# A nanobody against a helical patch of an L,D-transpeptidase

The surface covered by the nanobody consisted of two helical stretches and the loop between them, on an L,D-transpeptidase catalytic domain from Bacillota. All structures and binding changes described here were computed, not measured, and reflect how a structure prediction model judged each variant's interface.

Target sequence: MTIRVYKAQRALEAWRDGRCVLRAGVSLGPGAAEGRKLREGDLRTPEGGYFVCAKNASSKYYLSLGISYPNARDAREGFARGEITGEQLEAIISAEIGRRRPDWDTPLGGFVMIHGEHPGGRTGDWTAGCAALKNADMRALFEMAEIGDEVEILP

Starting nanobody: QVQLQESGGGLVQAGGSLRLSCTTSGLTLSSYILSWFRQAPGEEREFVGAIFSSGDITDYADSVKGRFTISRDNAKNTFYLQMNSLKTEDTAVYYCAAQDKKSPATYTGSGYWGQGTQVTVSS

Backbone model:
């Protein structure tokens, strides 16, 4: 299955066997329109190719799917900016090759999720860079999603 | 004193192959990220690929993936760029580089660099 997030449209689609099986609205963070995520705390949503690397049925935000940010491109660019070490770069690239969860504790940030609603009922761009769905949509997505499913995040 | 020197550049027809060498002195190769970059006239220096200190992990730009391979020979203090299925857009000056893995560093700003070798791919 492929999950597609369209940042400008604030939309998420799930695709299976060439068919769109879910279309939902998403809430992002206040940095989403400023470009793709570059580092921890920038409140931006990543852009590019990722995969589902975690599933958590016991989330503060209902249900969550962990996204494999940073990917190799994010890490190469972070290293080029002098923000991570060569050891951190190698570990992130190794994780992408092995389709494992990358190191989320580098200066590039991590813990980018697709998840359900804020328990306090917040609306608009309320996340720190995650993609938030209404709980019914998140439940439908979570039931279909498997670790290793492709996630494409588009401007 | 650390030194890197590229060799093996030249003129090759499209579809052909070429092997570049980067001979080093004053380095222990397994302690560094070993990289290749290229620069066409009027363009910025572009990442081509890297081989990491473990030797099992490599990374390549999308434009060369599947066609180029980086390898190293620690005993000879040399690392290589094997270029296959060459295209005219691969024409550039190719640089080798070595960067310390322990500190934050940039591919383009810090580390040791060679002088460059010209690769020209004719149609």
């Amino acid at each position: 299955m492929t999950i597609r997030v369209y940042k400008a449209q604030r939309a998420l689609e799930a695709w299976r066997d060439g068919r769109c099986v879910l279309r939902a609205g998403v809430s992002l963070g206040p940095g989403a329109a400023e470009g793709r995520k570059l580092r921890e705390g920038d409140l931006r949503t990543p852009e590019g190719g990722y995969f589902v690397c975690a599933k958590n049925a016991s989330s503060k935000y209902y249900l969550s799917l962990g996204i494999s940010y940073p990917n190799a491109r994010d890490a190469r660019e972070g290293f080029a900016r002098g923000e991570i070490t060569g050891e951190q770069l190698e570990a992130i690239i190794s994780a992408e090759i092995g389709r494992r969860r990358p190191d989320w504790d580098t200066p590039l940030g991590g813990f980018v999720m697709i998840h359900g609603e804020h328990p306090g009922g917040r609306t608009g761009d309320w996340t720190a860079g995650c993609a938030a769905l209404k709980n019914a949509d998140m439940r439908a997505l979570f039931e279909m999603a498997e670790i290793g499913d492709e996630v494409e995040i588009l401007p | 004193q650390v030194q890197l020197q590229e060799s093996g550049g030249g003129l090759v027809q499209a579809g052909g192959s070429l092997r570049l060498s980067c001979t080093t002195s004053g380095l222990t190769l397994s302690s560094y990220i070993l990289s290749w970059f290229r620069q066409a006239p009027g363009e910025e220096r572009e990442f081509v690929g890297a081989i990491f200190s473990s030797g099992d992990i490599t990374d390549y730009a999308d434009s060369v993936k599947g066609r180029f391979t980086i390898s190293r020979d620690n005993a000879k203090n040399t690392f290589y760029l094997q270029m296959n299925s060459l295209k005219t857009e691969d024409t550039a000056v190719y640089y080798c580089a070595a960067q310390d893995k322990k500190s934050p560093a940039t591919y383009t700003g810090s580390g040791y660099w060679g002088q460059g070798t010209q690769v020209t791919v004719s149609s």

Numbering is sequential along each chain rather than by an antibody scheme. The first helical stretch of the target presented Arg76 and Phe79, the loop included Gly82 and Thr85, and the second helix presented Gly86, Glu87, Leu89, Glu90, Ile93 and Ser94. All mutations were in the nanobody, and each variant was built on and compared with the working design, the best one so far.

## The CDR2 and CDR3 contacts

F52R+Q99M was predicted to diminish binding, and the model could not place the variant reliably. Phe52 in CDR2 had rested on target Leu89, Glu90 and Ile93, while Gln99 in CDR3 had grazed target Phe79. A charged arginine may have suited the largely hydrophobic patch poorly, though the mutations were not separated.

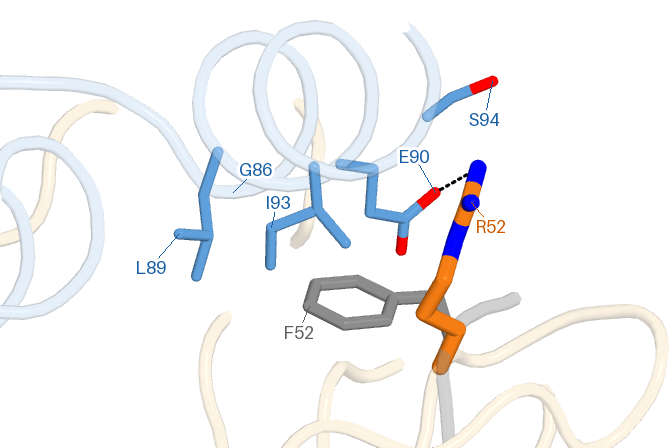
F52R near target Leu89, Glu90 and Ile93, with the old side chain gray, the new one orange and target residues blue. Dashes in these pictures mark polar contacts in a single prediction; the text goes by what most predictions agree on, which may be fewer bonds.

T106R+Y107P left predicted binding about unchanged and was not kept. In CDR3, Thr106 had touched target Ala80 and Arg81, and Tyr107 had lain against target Arg76 and Phe79. Neither replacement held a consistent contact, and the contacts did not explain why this cost so little.

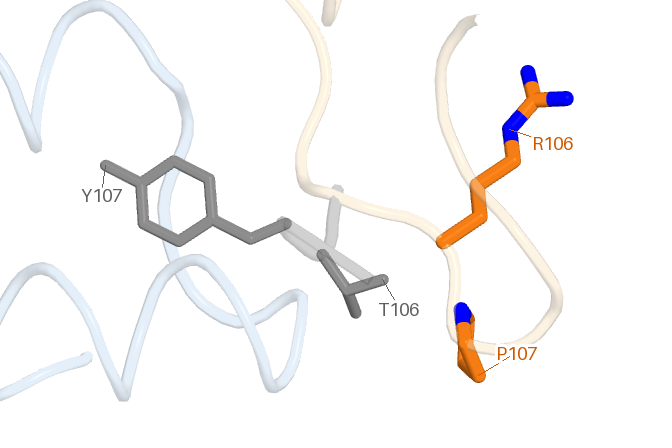
T106R+Y107P, with the old binder laid onto the new pose and no target residue close enough to draw.

S103D made the nanobody less likely to bind, by the model, and left its placement uncertain. Ser103 in CDR3 had brushed target Thr85 and Gly86. Aspartate may have been disfavored because it brought negative charge toward a helix already carrying Glu87 and Glu90.

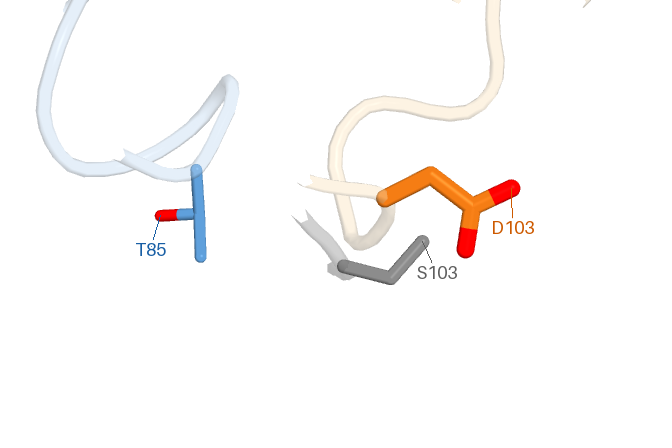
S103D beside target Thr85.

S53L+K101I+P104I was expected to be a weaker binder, and no dependable complex emerged. Ser53 had hydrogen-bonded to target Glu90, Lys101 had formed backbone hydrogen bonds with target Gly86 and Glu87, and Pro104 had rested on target Gly82 and Thr85. Branched hydrocarbon side chains may have fitted this polar region badly, but none could be singled out.

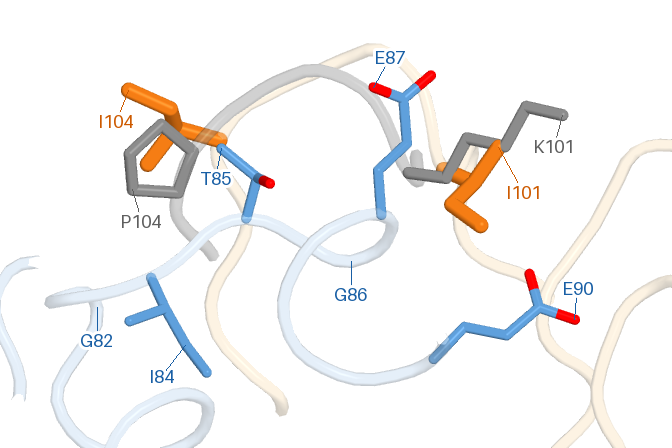
K101I+P104I near target Gly82, Thr85, Gly86, Glu87 and Glu90.

## The connecting loop and its flanks

G55S+P104S was predicted to boost binding greatly and became the working design. Gly55 in CDR2 had made no lasting contact, whereas Ser55 hydrogen-bonded to target Glu90. Ser104 only skimmed the target loop from Gly82 to Thr85. Elsewhere in the nanobody, Lys101 gained a salt bridge to Glu90, Ser54 lost its hydrogen bond to that glutamate, and Ile33 and Ile57 lost some packing. Better pairing of the carboxylate plausibly helped, although releasing the proline's constraint on CDR3 could also have contributed.

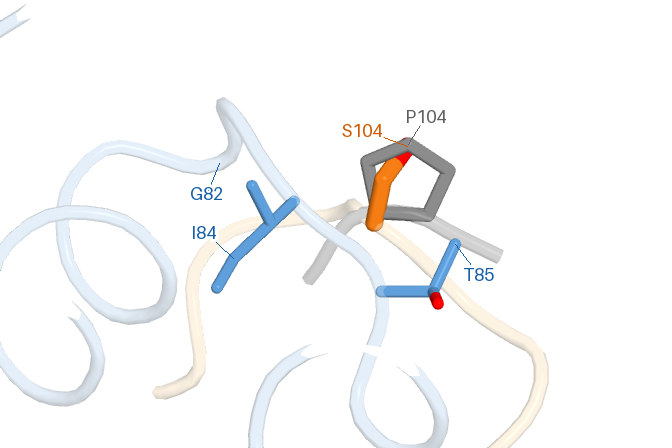
P104S beside target Gly82, Ile84 and Thr85.

With I33V+S103D+T106I, the model considered binding less likely, and the nanobody adopted a different pose. Ile33 in CDR1 had touched target Phe79, but Val33 found no stable partner. Asp103 left the original patch for a salt bridge with target Lys60 and a hydrogen bond to target Tyr61. Ile106 lay against target Pro30 and Ala128, with backbone hydrogen bonds to target Arg122 and Trp126. These new contacts evidently did not compensate for those given up.

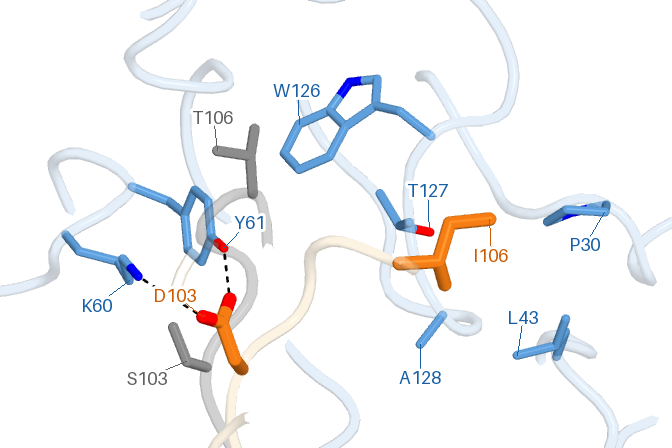
T106I+S103D near target Pro30, Lys60, Tyr61, Trp126 and Ala128, with the old binder laid onto the new pose.

D59M+S104Y gave a weaker expected binder. Asp59 in CDR2 had formed a salt bridge with target Arg76, which methionine replaced with nonpolar contact to Arg76 and Leu89. Framework Phe47 also lost touch with that arginine. Tyr104 lay more fully against target Glu83, Ile84 and Thr85 than serine had, so the missing charge pair was a plausible, though unisolated, cause.

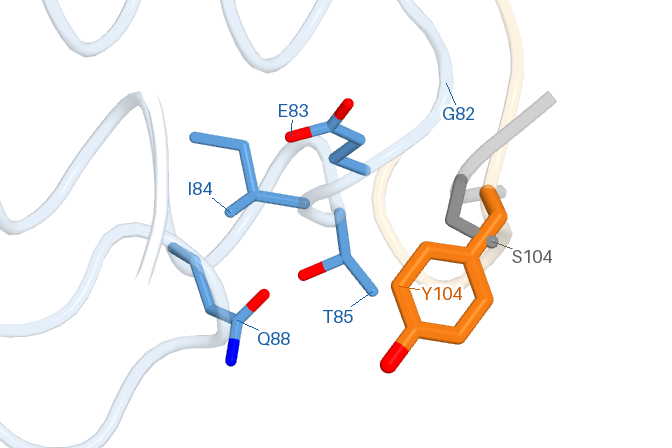
S104Y beside target Glu83, Ile84 and Thr85.

Predicted binding fell sharply with I33P+S54A+S104R, for which the model found no convincing arrangement. Ile33 had contacted target Phe79, while Ser54 and Ser104 had only light contacts with target Glu90 and the connecting loop, respectively. Proline may have distorted CDR1, or arginine may have crowded the loop.

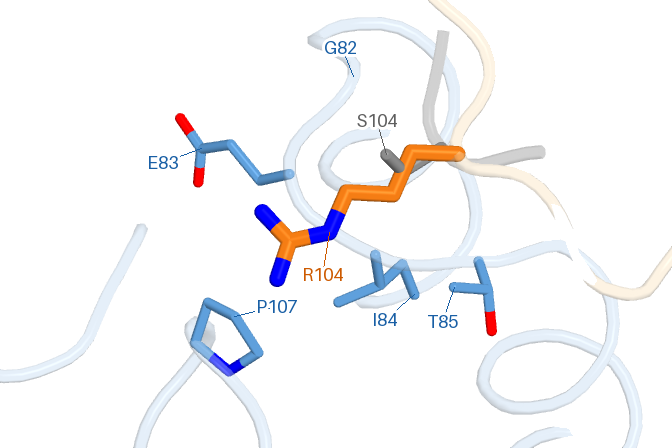
S104R near target Gly82, Glu83, Ile84 and Thr85.

## Phe79 and the start of the second helix

Q99V was expected to make a stronger binder and was carried forward. Both glutamine and valine at this CDR3 position touched target Phe79, but a compact hydrocarbon probably suited the aromatic ring better than a polar amide did. The gain came even though nanobody Lys101 lost its packing against target Glu90.

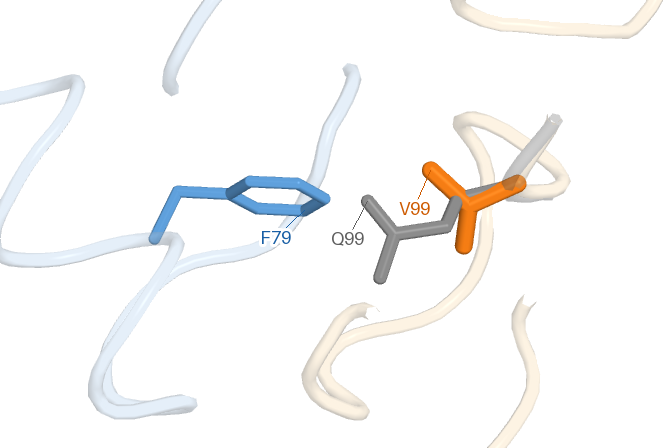
Q99V against target Phe79.

K101S diminished predicted binding. Serine retained the backbone hydrogen bonds to target Gly86 and Glu87, but lost the salt bridge to target Glu90 and the packing against Gly86. The lysine's length and charge therefore appeared to matter beyond its main-chain bonds.

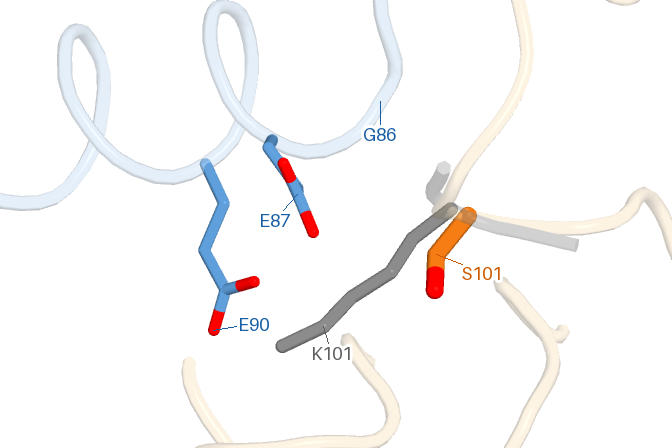
K101S near target Gly86, Glu87 and Glu90.

S53G+S54E+T106G was more likely to bind, by the model, and replaced the working design. Position 53 made no persistent contact before or after, and Glu54 lost the serine's faint contact with target Glu90. Where Thr106 had rested on target Ala80 and Arg81, glycine merely brushed Phe79, Ala80 and Gly82. The contacts offered no clear reason for the improvement.

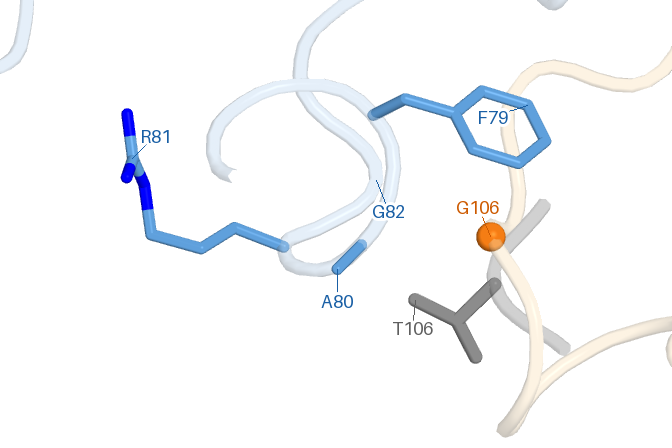
T106G near target Phe79, Ala80, Arg81 and Gly82.

## Arg76 and the CDR3 main chain

D59N was predicted to diminish binding. Asparagine still touched target Ile93, but the salt bridge to target Arg76 became a neutral hydrogen bond. Because the two side chains are similar in size, this pointed to the negative charge itself, in agreement with the earlier methionine variant.

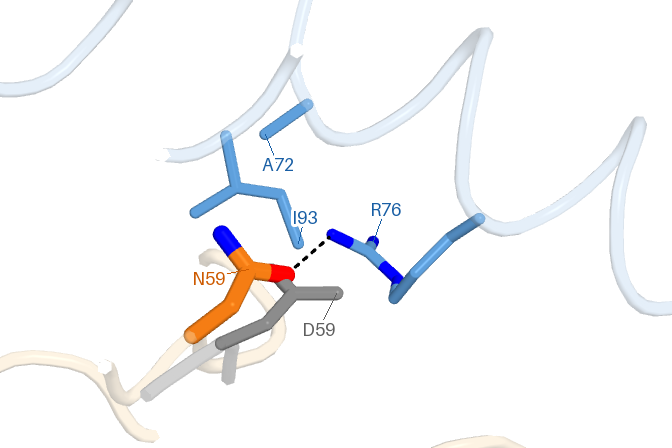
D59N near target Ala72, Arg76 and Ile93.

The reversion G106T made no appreciable difference to predicted binding, and Gly106 was retained. Threonine grazed only target Gly82, and nanobody Ser103 lost a backbone hydrogen bond to target Gly86. This suggested that the earlier triple mutant owed its gain more to S53G, S54E or both.

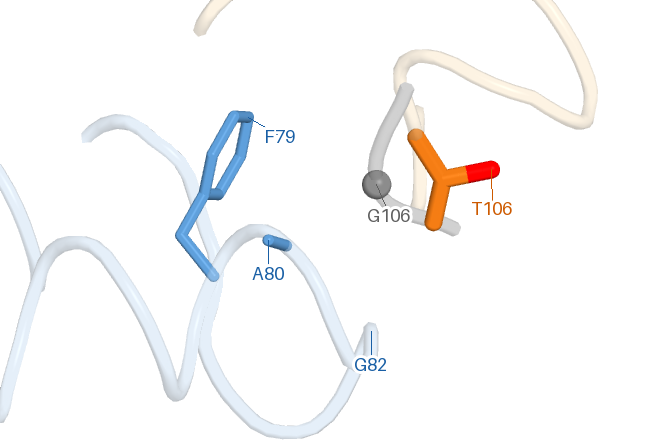
G106T near target Phe79, Ala80 and Gly82.

K101S, now in the updated working design, was expected to be a weaker binder. As before, the backbone hydrogen bonds to target Gly86 and Glu87 survived, while packing against the helix and the salt bridge to target Glu90 disappeared. The preference for lysine thus held in both backgrounds.

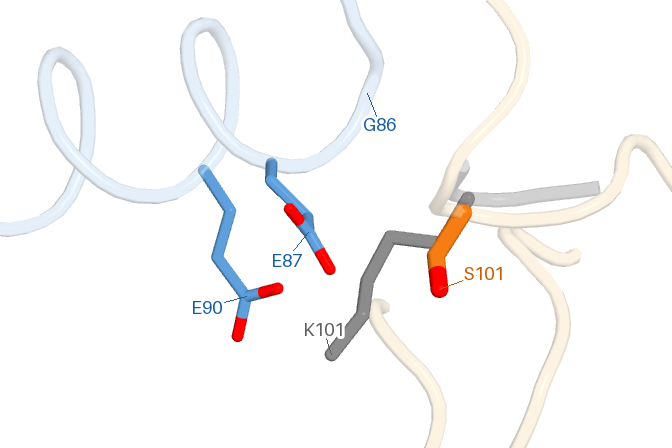
K101S beside target Gly86, Glu87 and Glu90.

## Around Glu90

F52L+I57L+Y107D was far less likely to bind, by the model. Leu52 reached the same target residues as phenylalanine, Leu89, Glu90 and Ile93, though with a smaller side chain. Leu57 kept target Ile93 and Ser94 but lost Glu90, and Asp107 exchanged the tyrosine's contact with target Phe79 for a slight one with Ala80. Since Tyr107 had earlier been replaced at little cost, poorer CDR2 packing or the new charge was a likelier cause than loss of the tyrosine ring alone.

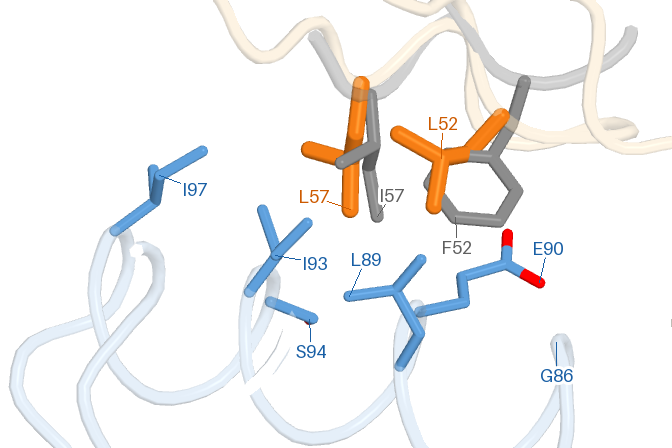
F52L+I57L against target Leu89, Glu90, Ile93 and Ser94.

S55G+K101R lowered the predicted strength of binding. Glycine removed Ser55's hydrogen bond to target Glu90. Arg101 preserved the salt bridge to that residue and the backbone bonds to target Gly86 and Glu87, but not the lysine's packing against them. Either loss could have contributed.

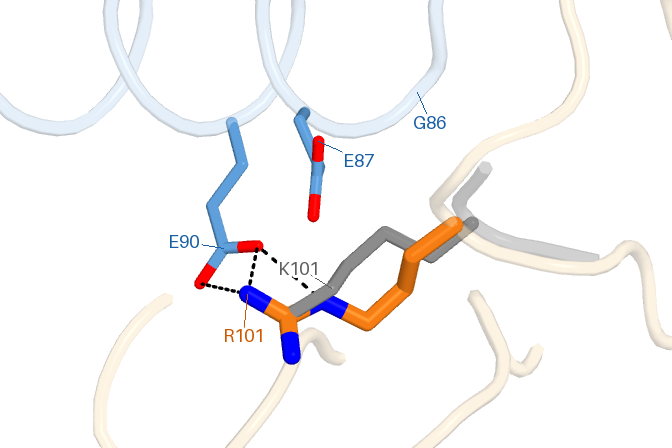
K101R near target Gly86, Glu87 and Glu90.

S55G alone was expected to be a weaker binder. The hydrogen bond to target Glu90 vanished, and nanobody Lys101 also lost its salt bridge and its packing on the helix. Ser55 therefore seemed to support the wider arrangement around the glutamate, and the preceding result could not be attributed to arginine.

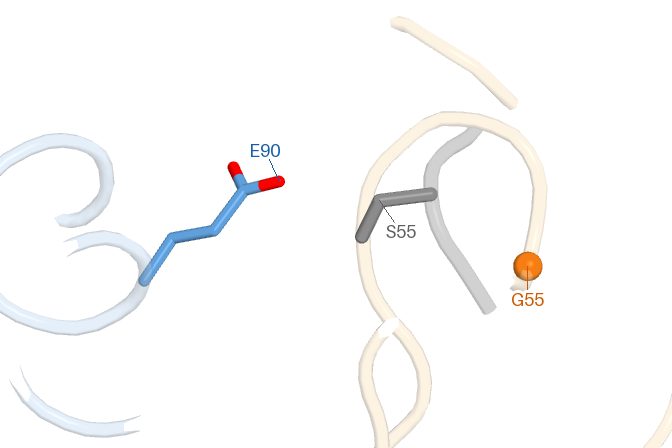
S55G beside target Glu90.

F52P+S55D+S103D was predicted to diminish binding severely, and the complex could not be modelled with confidence. The mutations removed the aromatic ring from target Leu89 and Ile93, replaced a hydrogen-bond donor to target Glu90 with a like charge, and altered the serine whose backbone had bonded to target Gly86. Each was a plausible liability.

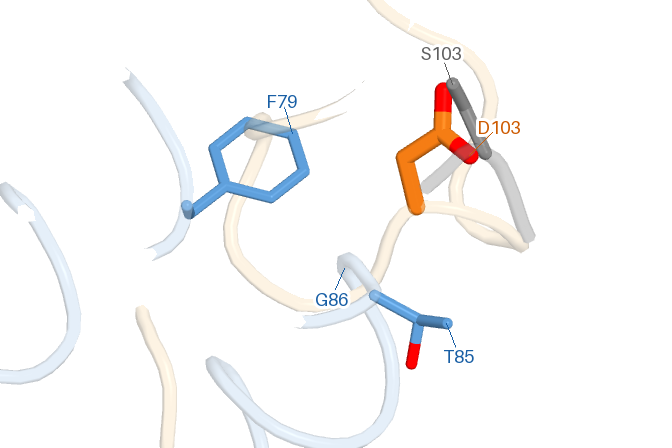
S103D near target Phe79, Thr85 and Gly86, with the variant laid onto the earlier design's pose.

## The interface as a whole

The best design combined S53G, S54E, G55S, Q99V, P104S and T106G. It had a confidently modelled interface and was expected to be a much stronger binder than the starting nanobody.

Final nanobody: QVQLQESGGGLVQAGGSLRLSCTTSGLTLSSYILSWFRQAPGEEREFVGAIFGESDITDYADSVKGRFTISRDNAKNTFYLQMNSLKTEDTAVYYCAAVDKKSSAGYTGSGYWGQGTQVTVSS

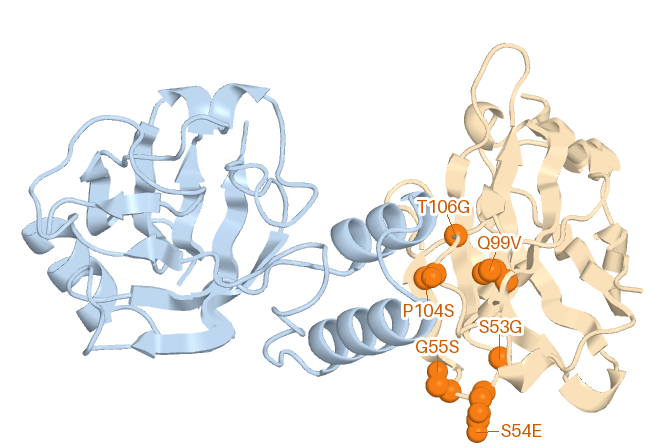
The final complex, with the target pale blue, the binder pale orange and side chains that differ from the start as orange spheres.

The predictions favored complementary partners for the target's charges: a hydroxyl at nanobody position 55 and a lysine at 101 for Glu90, and a carboxylate at 59 for Arg76. They also favored a compact hydrophobic residue at 99 against target Phe79, which nanobody Ile33 and Tyr107 flanked. Nanobody Phe52 and Ile57 covered the target's Leu89–Ile93 face, although their importance was inferred only from combined mutations. The CDR3 backbone at 101 and 103 bonded to the start of the second helix, with a small serine at 104 beside the loop, while position 106 accepted glycine or threonine.

The model disfavored neutralizing Asp59, shortening Lys101 to serine, removing the Ser55 hydroxyl and placing aspartate at 103. On less direct evidence, it also argued against replacing Phe52 or putting bulky side chains at 104.